The target is a Burkholderiales protein containing a regulator of ribonuclease activity B domain, and the binder is an 85-residue minibinder.

Target sequence: MRKIIVAMAVLFLSTAYADRDALVIQALIANGSDTSKVHEIDFFLDFENLTQANVVAESMESQGFSVKVFENEDQTATIEAKKSLIPTLDNIHRISSYLDKLTTKHGGSYDGWGTEIVE

Starting binder: PEIKERINRIGGIEIRFLVPKPPGGVAVIPVAVEVNADLEEALELIRDFIFEQFKDELSEREIEKVVRRVQSRVKEEVERARRAQ

Here is the predicted structure of the unmutated complex.
């Protein structure tokens, strides 16, 4: 007998004028994550097409990210890139700055990051 | 705590994800799934729940982003747990 239990509690955190990376770190802490520990972090990037995404994915792989590339039905593309690190604001900002520059150069956008709660 | 106890009793996986959610926010999505569950069925149920949760707030394209982000992580965690058995 197989059972699938999906329990969802949505916590919406949004500010009109906030550091997005600080917001996610605050949400991690508020939900019981120990931000002094290594987290397996997902970074999300959007592109107008698969060609742009593949160029960026290759560059990110050379920088130690584990990447997955998805093509959408409308021909746009998405990267889900993974890297393990301690999620300090400085560490995340360094990556955010790198991703913002890389995606802007190749016609994409950096859509933020997420991770699992690590207690 | 009652959900956690049920998962421990059946040998399941409990995961709490933080994923980006438009506009500029984050959603906290707890998922519980049995290690031996039919993965395709579990992922489709997760998709249905996320669509229902956000259908009045987000566009279909925005919801699809959240769905993919959660499904990708659940798949990885289930596969990881199966390898550890």
């Amino acid at each position: 007998m197989r059972k699938i239990i999906v329990a969802m509690a949505v916590l919406f955190l949004s500010t009109a004028y906030a550091d997005r990376d600080a917001l996610v770190i605050q949400a991690l802490i508020a939900n019981g994550s120990d931000t002094s520990k290594v987290h397996e972090i997902d970074f999300f990037l959007d592109f107008e097409n698969l060609t742009q995404a593949n160029v960026v994915a290759e560059s990110m792989e050379s920088q130690g990210f584990s990447v997955k590339v998805f093509e959408n039905e409308d021909q746009t593309a998405t990267i889900e890139a993974k890297k393990s690190l301690i999620p300090t604001l400085d560490n995340i900002h360094r990556i955010s700055s790198y991703l913002d520059k890389l995606t802007t150069k190749h016609g994409g956008s950096y859509d933020g990051w997420g991770t699992e709660i690590v207690e | 705590p009652e959900i956690k106890e049920r998962i421990n009793r059946i040998g399941g996986i409990e995961i709490r994800f933080l994923v980006p959610k438009p506009p500029g926010g984050v959603a906290v999505i707890p998922v519980a799934v049995e290690v031996n569950a039919d993965l395709e069925e579990a992922l489709e149920l997760i998709r249905d729940f996320i669509f229902e949760q956000f259908k009045d707030e987000l566009s279909e394209r925005e919801i699809e982003k959240v769905v993919r982000r959660v499904q990708s992580r659940v798949k990885e965690e289930v596969e990881r747990a199966r390898r550890a058995q």

The site spans the target's hydrophobic N-terminal stretch, a helix bearing Ala27, Leu28 and Asn31, and a sheet where Phe44 lies among acidic residues. The binder's first strand runs alongside target Thr115 to Ile117, its second follows the N-terminal stretch, and its third helix lies across the sheet.

All structures and binding outcomes here are computed from modeled complexes, not measured. Each candidate makes replacements in the baseline, the best design so far, and only those that improve on it are carried forward.

## Candidate 1

In the presence of Arg16Pro + Leu18Pro + Ala32Glu + Glu34Trp, predicted binding is greatly diminished. Binder Arg16 and Leu18 normally make backbone hydrogen bonds to target Ile117 and Thr115. Proline has no amide hydrogen to donate, which probably helps explain why both positions disengage and the binder shifts. Glu32 gains a salt bridge to target Lys3 and Trp34 reaches target Met1, without making up the loss.

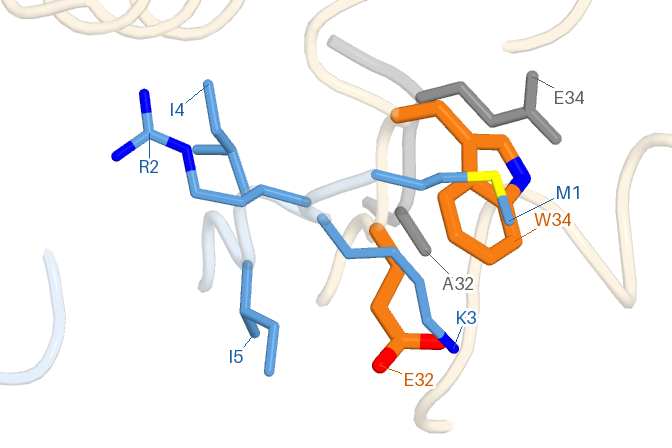
Glu34Trp and Ala32Glu beside target Met1 to Ile5, with old side chains gray, new ones orange and target residues blue. In every panel, a dashed line is a polar contact in that particular model; the discussion ignores those that don't recur across predictions.

## Candidate 2

Val28Asn + Ala32Asp modifies the second strand, and predicted affinity falls. Asn28 hydrogen-bonds to target Asn31 and the Ala9 backbone but gives up valine's packing on target Leu11. Asp32 keeps alanine's contacts with target Ile5. Polar groups may be costly beside this greasy stretch, though the two effects cannot be separated.

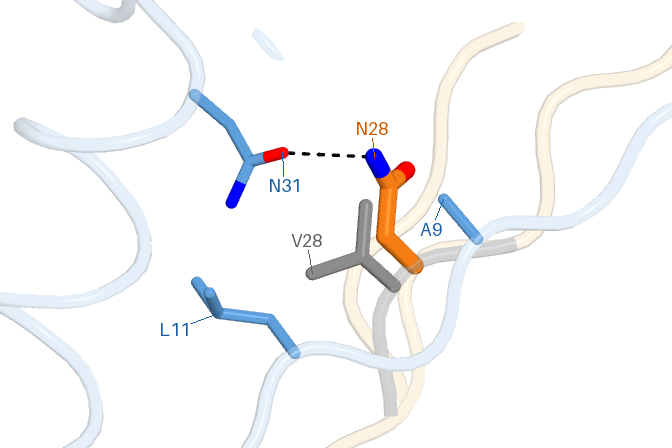
Val28Asn with target Ala9, Leu11 and Asn31.

## Candidate 3

With Glu34Asp + Ile46Val + Arg73Leu + Glu77Leu, the binder is expected to bind less tightly. Leu73 forfeits arginine's salt bridges to target Glu40, Asp42 and Glu116, the likeliest cost. Leu77 removes a negative charge near that acidic cluster but makes no lasting contact. Asp34 still rests on target Lys3, and Val46 loses only a marginal contact.

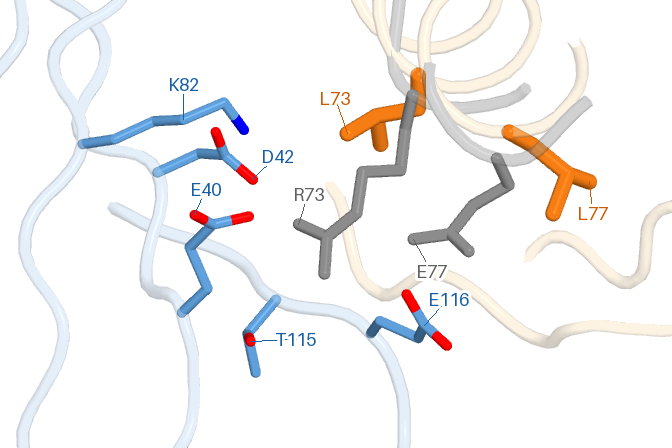
Arg73Leu and Glu77Leu near target Glu40, Asp42, Lys82 and Glu116.

## Candidate 4

In the presence of Ile15Phe + Pro30Leu + Arg68Trp + Arg69Val, predicted binding is much weaker, and no reliable complex emerges. In the baseline, Ile15 rests on target Glu116 and Pro30 on target Ala7 and Met8. Arg68 hydrogen-bonds to target Asn72 and Thr78, while Arg69 pairs with target Asp111. Hydrophobic side chains cannot supply those polar links, but no single cause can be identified.

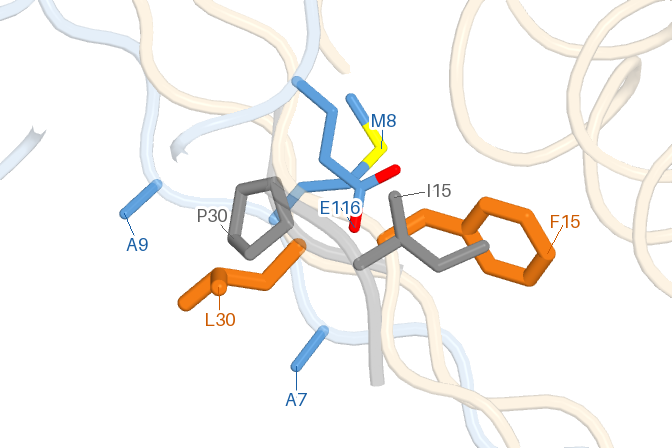
Pro30Leu and Ile15Phe, laid onto the baseline pose, with target Ala7, Met8 and Glu116.

## Candidate 5

Leu18Lys + Pro22Gly + Val28Thr + Glu77Leu sends predicted affinity sharply down, and the binder's placement becomes uncertain. Leu18 ordinarily packs against target Ala27, Leu28 and Ile117, where a charged lysine would probably be poorly solvated. Thr28 adds polarity where valine meets target Leu11. Loop residue Pro22 has no lasting contact to lose, and Leu77 again removes an acid.

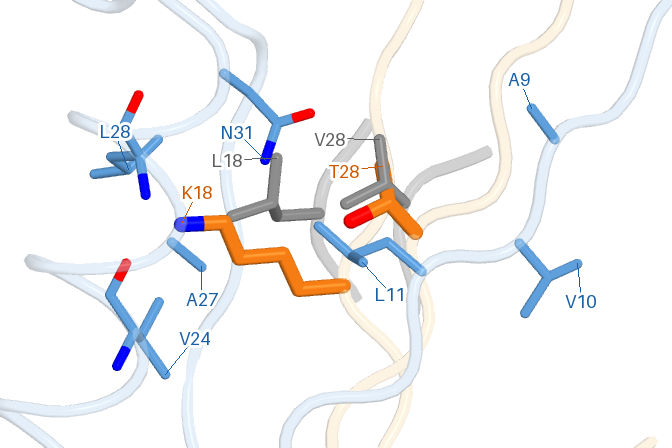
Leu18Lys and Val28Thr, laid onto the baseline pose, with target Leu11, Ala27, Leu28 and Asn31.

## Candidate 6

With Leu18Ile + Glu77Arg, the binder is predicted to bind far more tightly. Ile18 preserves leucine's packing and backbone hydrogen bond, and its branched side chain suits a strand. In the third helix, Glu77 faces the like charges of target Glu40 and Glu116, whereas Arg77 forms a salt bridge with Glu116. That reversal is the more obvious explanation, although neither replacement is tested alone. Both enter the baseline.

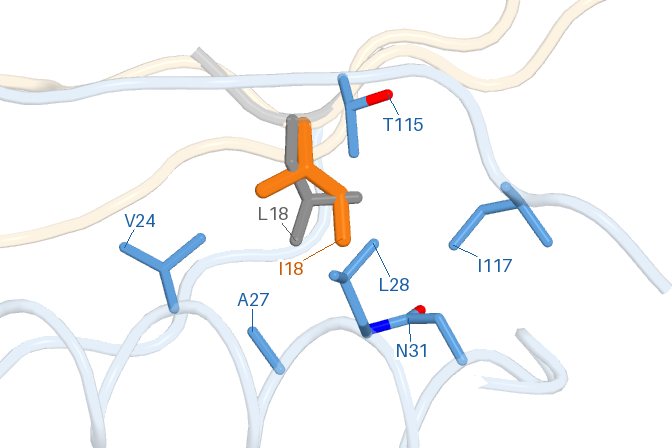
Leu18Ile among target Val24, Ala27, Leu28, Thr115 and Ile117.

## Candidate 7

In the presence of Val26Ile + Glu57Phe, modeled binding is diminished. Binder Val26 packs against target Phe12 and Val24; the larger isoleucine trades these for packing and a backbone hydrogen bond with target Leu13. Phe57, in a loop, loses glutamate's glancing contact with target Leu11. These small changes do not clearly explain the decline.

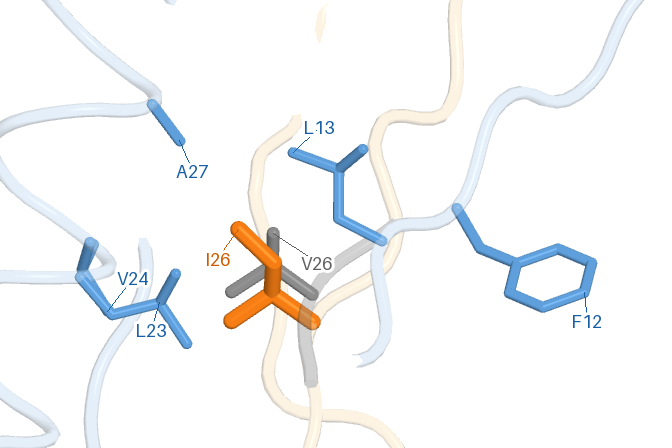
Val26Ile with target Phe12, Leu13 and Val24.

## Candidate 8

After Lys21His + Val31Phe + Arg69Phe + Ser72Trp, computed affinity falls steeply. Phe69 spreads over target Asp42, Phe44 and their neighbors but loses the salt bridge to Asp111. Trp72 packs on target Lys68, Glu80 and Lys82, sacrificing serine's hydrogen bond to Glu80. Phe31 settles on target Val6, and His21 leaves target Leu11. Covering a charged surface with rings seems a poor substitute for pairing with it.

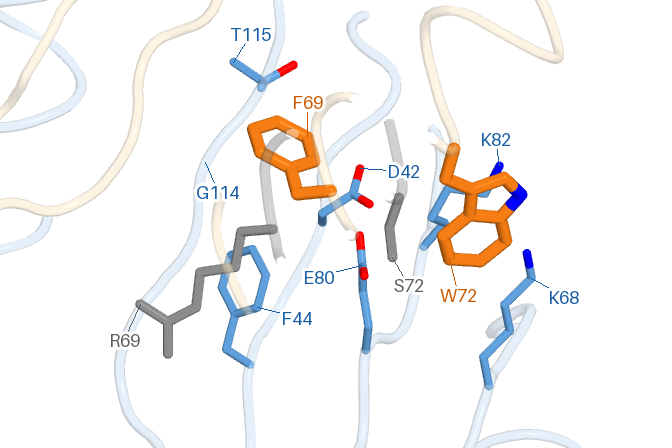
Arg69Phe and Ser72Trp over target Asp42, Phe44, Lys68, Glu80 and Lys82.

## Candidate 9

With Phe17Tyr + Pro30Arg + Ala32Met + Leu45Glu, the binder is predicted to bind more tightly. Tyr17 keeps phenylalanine's packing on target Thr115 and Glu116 and adds a hydrogen bond to target Asp42. Arg30, with the amide hydrogen proline lacks, forms a backbone hydrogen bond with target Met8. Met32 remains peripheral, and Glu45 gives up packing on target Ile5. The new hydrogen bonds plausibly account for the gain, and all four replacements join the baseline.

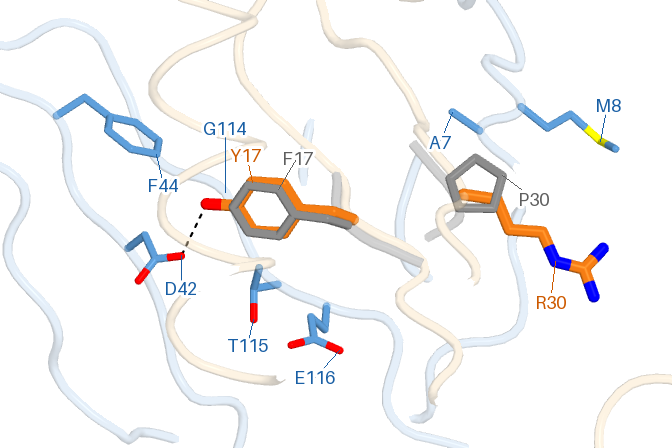
Phe17Tyr and Pro30Arg with target Met8, Asp42, Thr115 and Glu116.

## Candidate 10

In the presence of Asn8Leu + Ile18Lys + Pro22Glu + Met32Ala, predicted binding is severely reduced. Lys18 abandons isoleucine's hydrophobic patch and only grazes target Asn31. The binder shifts, and its Arg16 loses the backbone pairing with target Ile117. The other replaced positions make little or no contact before or after, so suspicion falls on the lysine.

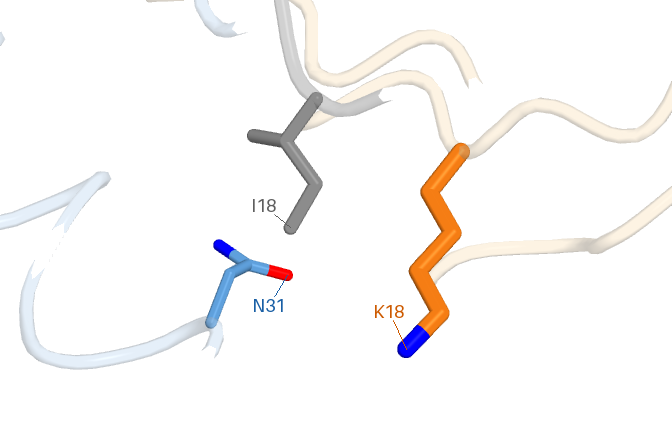
Ile18Lys near target Asn31, with the old binder laid onto the new pose.

## Candidate 11

Glu14Lys + Arg16Lys + Ile29Tyr + Glu45Pro leaves predicted affinity about level, so the baseline stands. Lys16 keeps arginine's hydrogen bonds to the backbones of target Asn31 and Ile117 but loses the salt bridge to Glu119, suggesting that bridge is dispensable. Binder positions 14, 29 and 45 have at most fleeting contacts to lose.

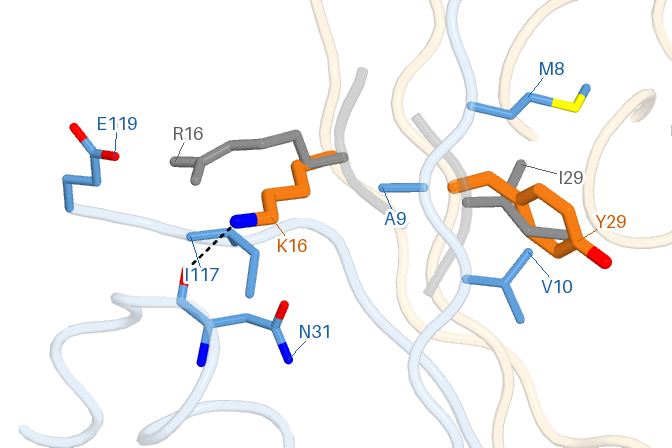
Arg16Lys and Ile29Tyr with target Met8, Ala9, Asn31, Ile117 and Glu119.

## Candidate 12

With Pro23Thr + Glu45Phe + Gln53Arg + Arg69Tyr, the binder is expected to bind much less tightly. Tyr69 still packs on target Phe44 but exchanges the salt bridge with Asp111 for a hydrogen bond to Asp42. Binder Tyr17 loses its own bond to Asp42, so the tyrosines may compete. Phe45 picks up target Val6, while Thr23 and Arg53 find no regular partner.

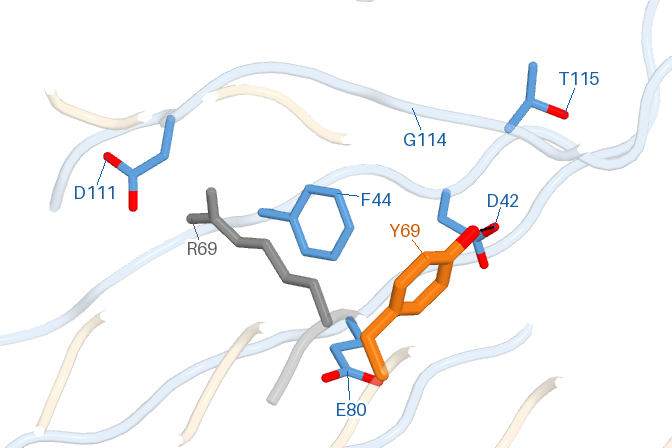
Arg69Tyr with target Asp42, Phe44 and Asp111.

## Candidate 13

In the presence of Tyr17Gln + Phe49Met, modeled binding is greatly weakened. Gln17 retains none of tyrosine's contacts with target Asp42, Thr115 and Glu116, and Met49 in the second helix loses target Met8. The binder shifts and its Arg16 separates from target Ile117, suggesting that the tyrosine ring helps seat the whole first strand.

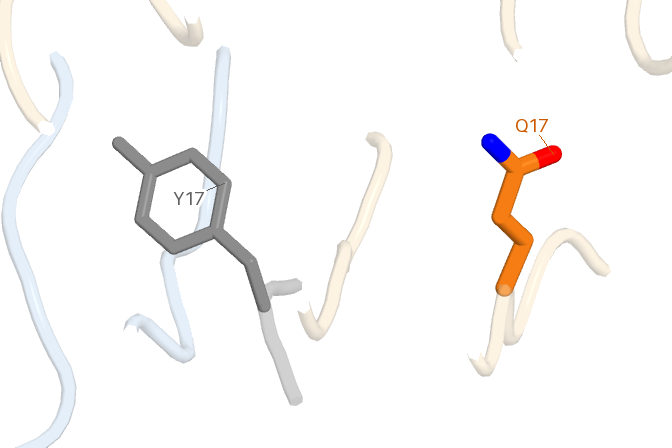
Tyr17Gln, with the old binder laid onto the new pose and no target residue near enough to draw.

## Candidate 14

Tyr17His + Lys21Glu lowers predicted affinity drastically. His17 merely brushes target Asn31, and the binder again shifts away from its pairing with target Ile117. Glu21 loses only a faint contact with target Phe12. Histidine's smaller, more polar ring probably cannot reproduce the packing of phenylalanine or tyrosine.

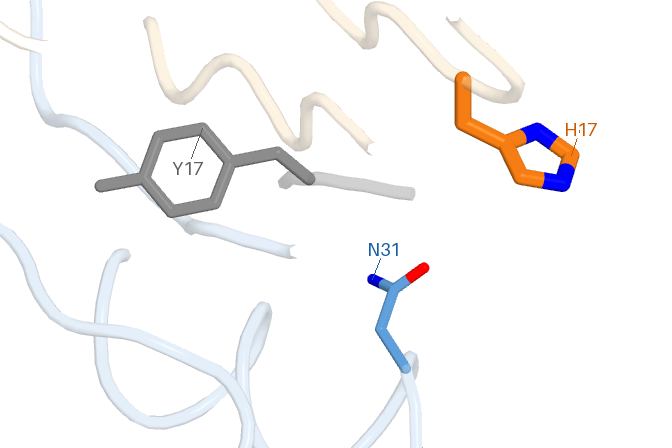
Tyr17His near target Asn31, with the old binder laid onto the new pose.

## Candidate 15

With Ile18Glu + Ala42Lys, the binder is predicted to bind far less tightly, and modeling yields no dependable arrangement. Binder Ala42 has no persistent target contact in the baseline, which points toward Glu18. A carboxylate against target Ala27, Leu28 and Ile117 would have to shed water without gaining a countercharge.

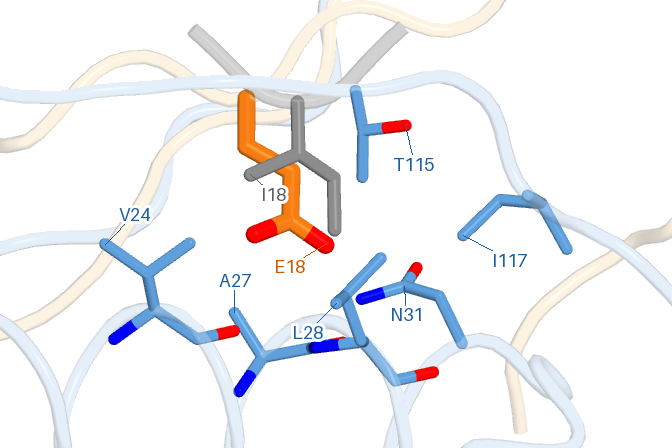
Ile18Glu, laid onto the baseline pose, among target Ala27, Leu28 and Ile117.

## Candidate 16

In the presence of Val19Leu + Pro20Gly + Glu34Lys + Phe49Leu, predicted binding is essentially unaffected, and the baseline stays. Gly20 loses proline's packing on target Phe44, Gly112 and Trp113 but gains a backbone hydrogen bond to Trp113. Leu19 now packs on Phe44, perhaps compensating. Leu49 moves from target Met8 to Ile4 and Ala7, and Lys34 only skims the target's N-terminus.

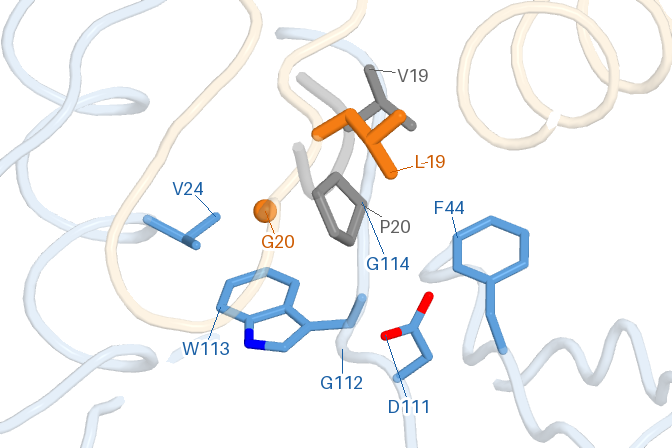
Pro20Gly and Val19Leu with target Phe44, Gly112 and Trp113.

## Candidate 17

After Phe49Tyr + Arg69Val + Arg73Leu + Glu76Gln, computed affinity drops markedly. Val69 loses the salt bridge to target Asp111, Leu73 those to target Glu40, Asp42 and Glu116, and Gln76 those to target Lys68 and Lys82. Tyr49 trades target Met8 for a hydrogen bond to the Ala7 backbone. Stripping so much complementary charge from the third helix is the probable cause.

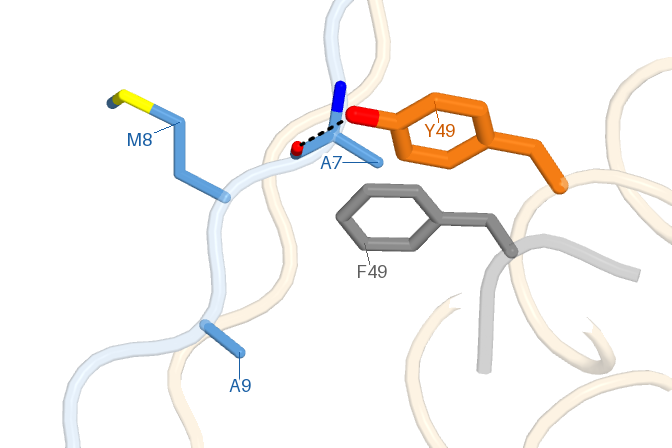
Phe49Tyr beside target Ala7, Met8 and Ala9.

## Candidate 18

With Val33Ala + Lys65Phe, the binder is expected to bind less tightly. Phe65 packs on target Phe44 and Asp111 in place of lysine's salt bridges to Asp46 and Asp111. Binder Arg69 also loses its bridge to Asp111, so the ring may disturb its neighbor. Ala33, like valine, makes only marginal contact.

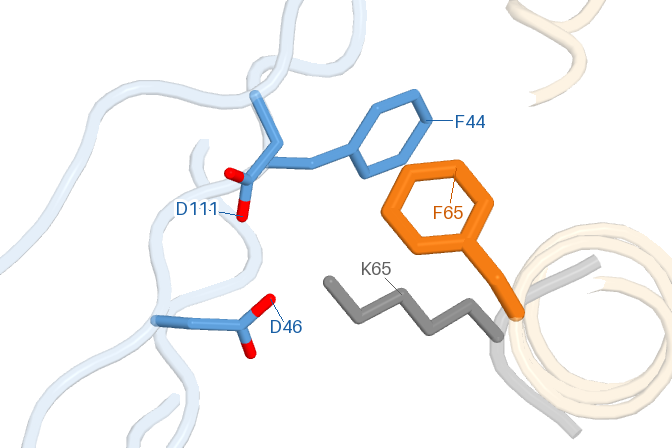
Lys65Phe with target Phe44, Asp46 and Asp111.

## Candidate 19

In the presence of Ile46Val + Lys65Pro, predicted binding is about unchanged, and neither replacement is kept. Pro65 also gives up the salt bridges to target Asp46 and Asp111, but binder Arg69 keeps its own. Val46 just grazes target Ile5. Lysine therefore seems dispensable at 65, and the previous decline may reflect phenylalanine's bulk or the accompanying Val33Ala.

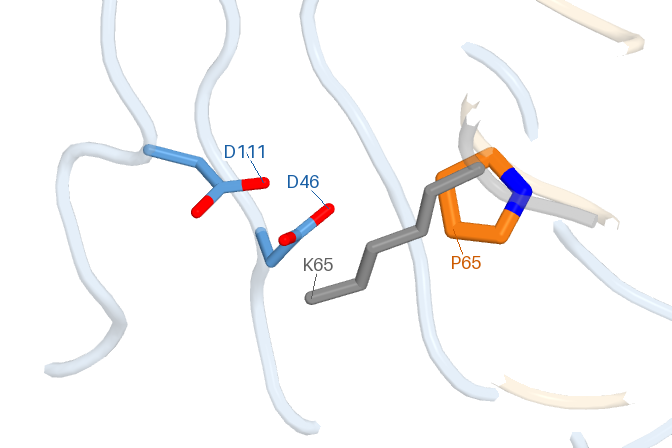
Lys65Pro with target Asp46 and Asp111.

## The final design

The best design is candidate 9, carrying Phe17Tyr + Leu18Ile + Pro30Arg + Ala32Met + Leu45Glu + Glu77Arg. It is predicted to bind far better than the starting binder, and its interface is modeled with confidence.

Final binder: PEIKERINRIGGIEIRYIVPKPPGGVAVIRVMVEVNADLEEALEEIRDFIFEQFKDELSEREIEKVVRRVQSRVKERVERARRAQ

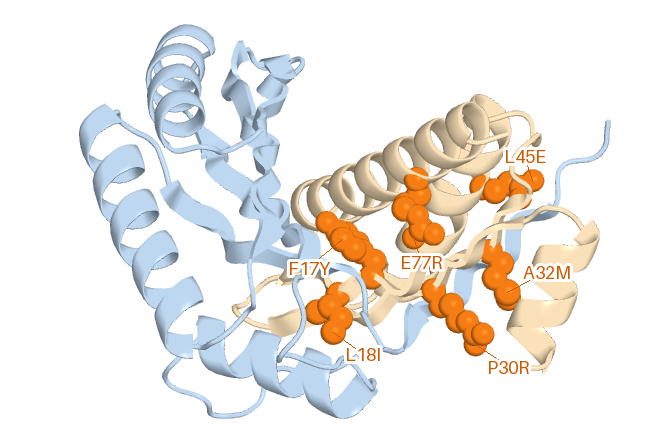
The whole final complex, with the target pale blue, the binder pale orange and side chains that differ from the start as orange spheres.

## What this target wants

The predictions favor a first strand paired with target Thr115 and Ile117 through binder positions 18 and 16, with proline avoided at both. Position 18 needs an aliphatic side chain, isoleucine or leucine, for target Ala27, Leu28 and Ile117; every candidate with a charge there fares far worse. Position 17 favors tyrosine, which packs like phenylalanine and also reaches target Asp42, over glutamine or histidine. Along the second strand, the better-performing designs keep valine at 26 and 28, and the best offers a backbone donor at 30.

On the third helix, the predictions favor arginine at 69, 73 and 77 against the target's acids, with Ser72 meeting target Glu80 and Glu76 meeting its lysines. Hydrophobic or aromatic replacements at 69, 72 and 73 consistently accompany weaker predicted binding, even when they add packing. Positions 20, 45, 49 and 65 tolerate some change. Because the replacements always come in groups, these preferences are inferences, firmest at 17, 18 and 69, where several different side chains tell the same story.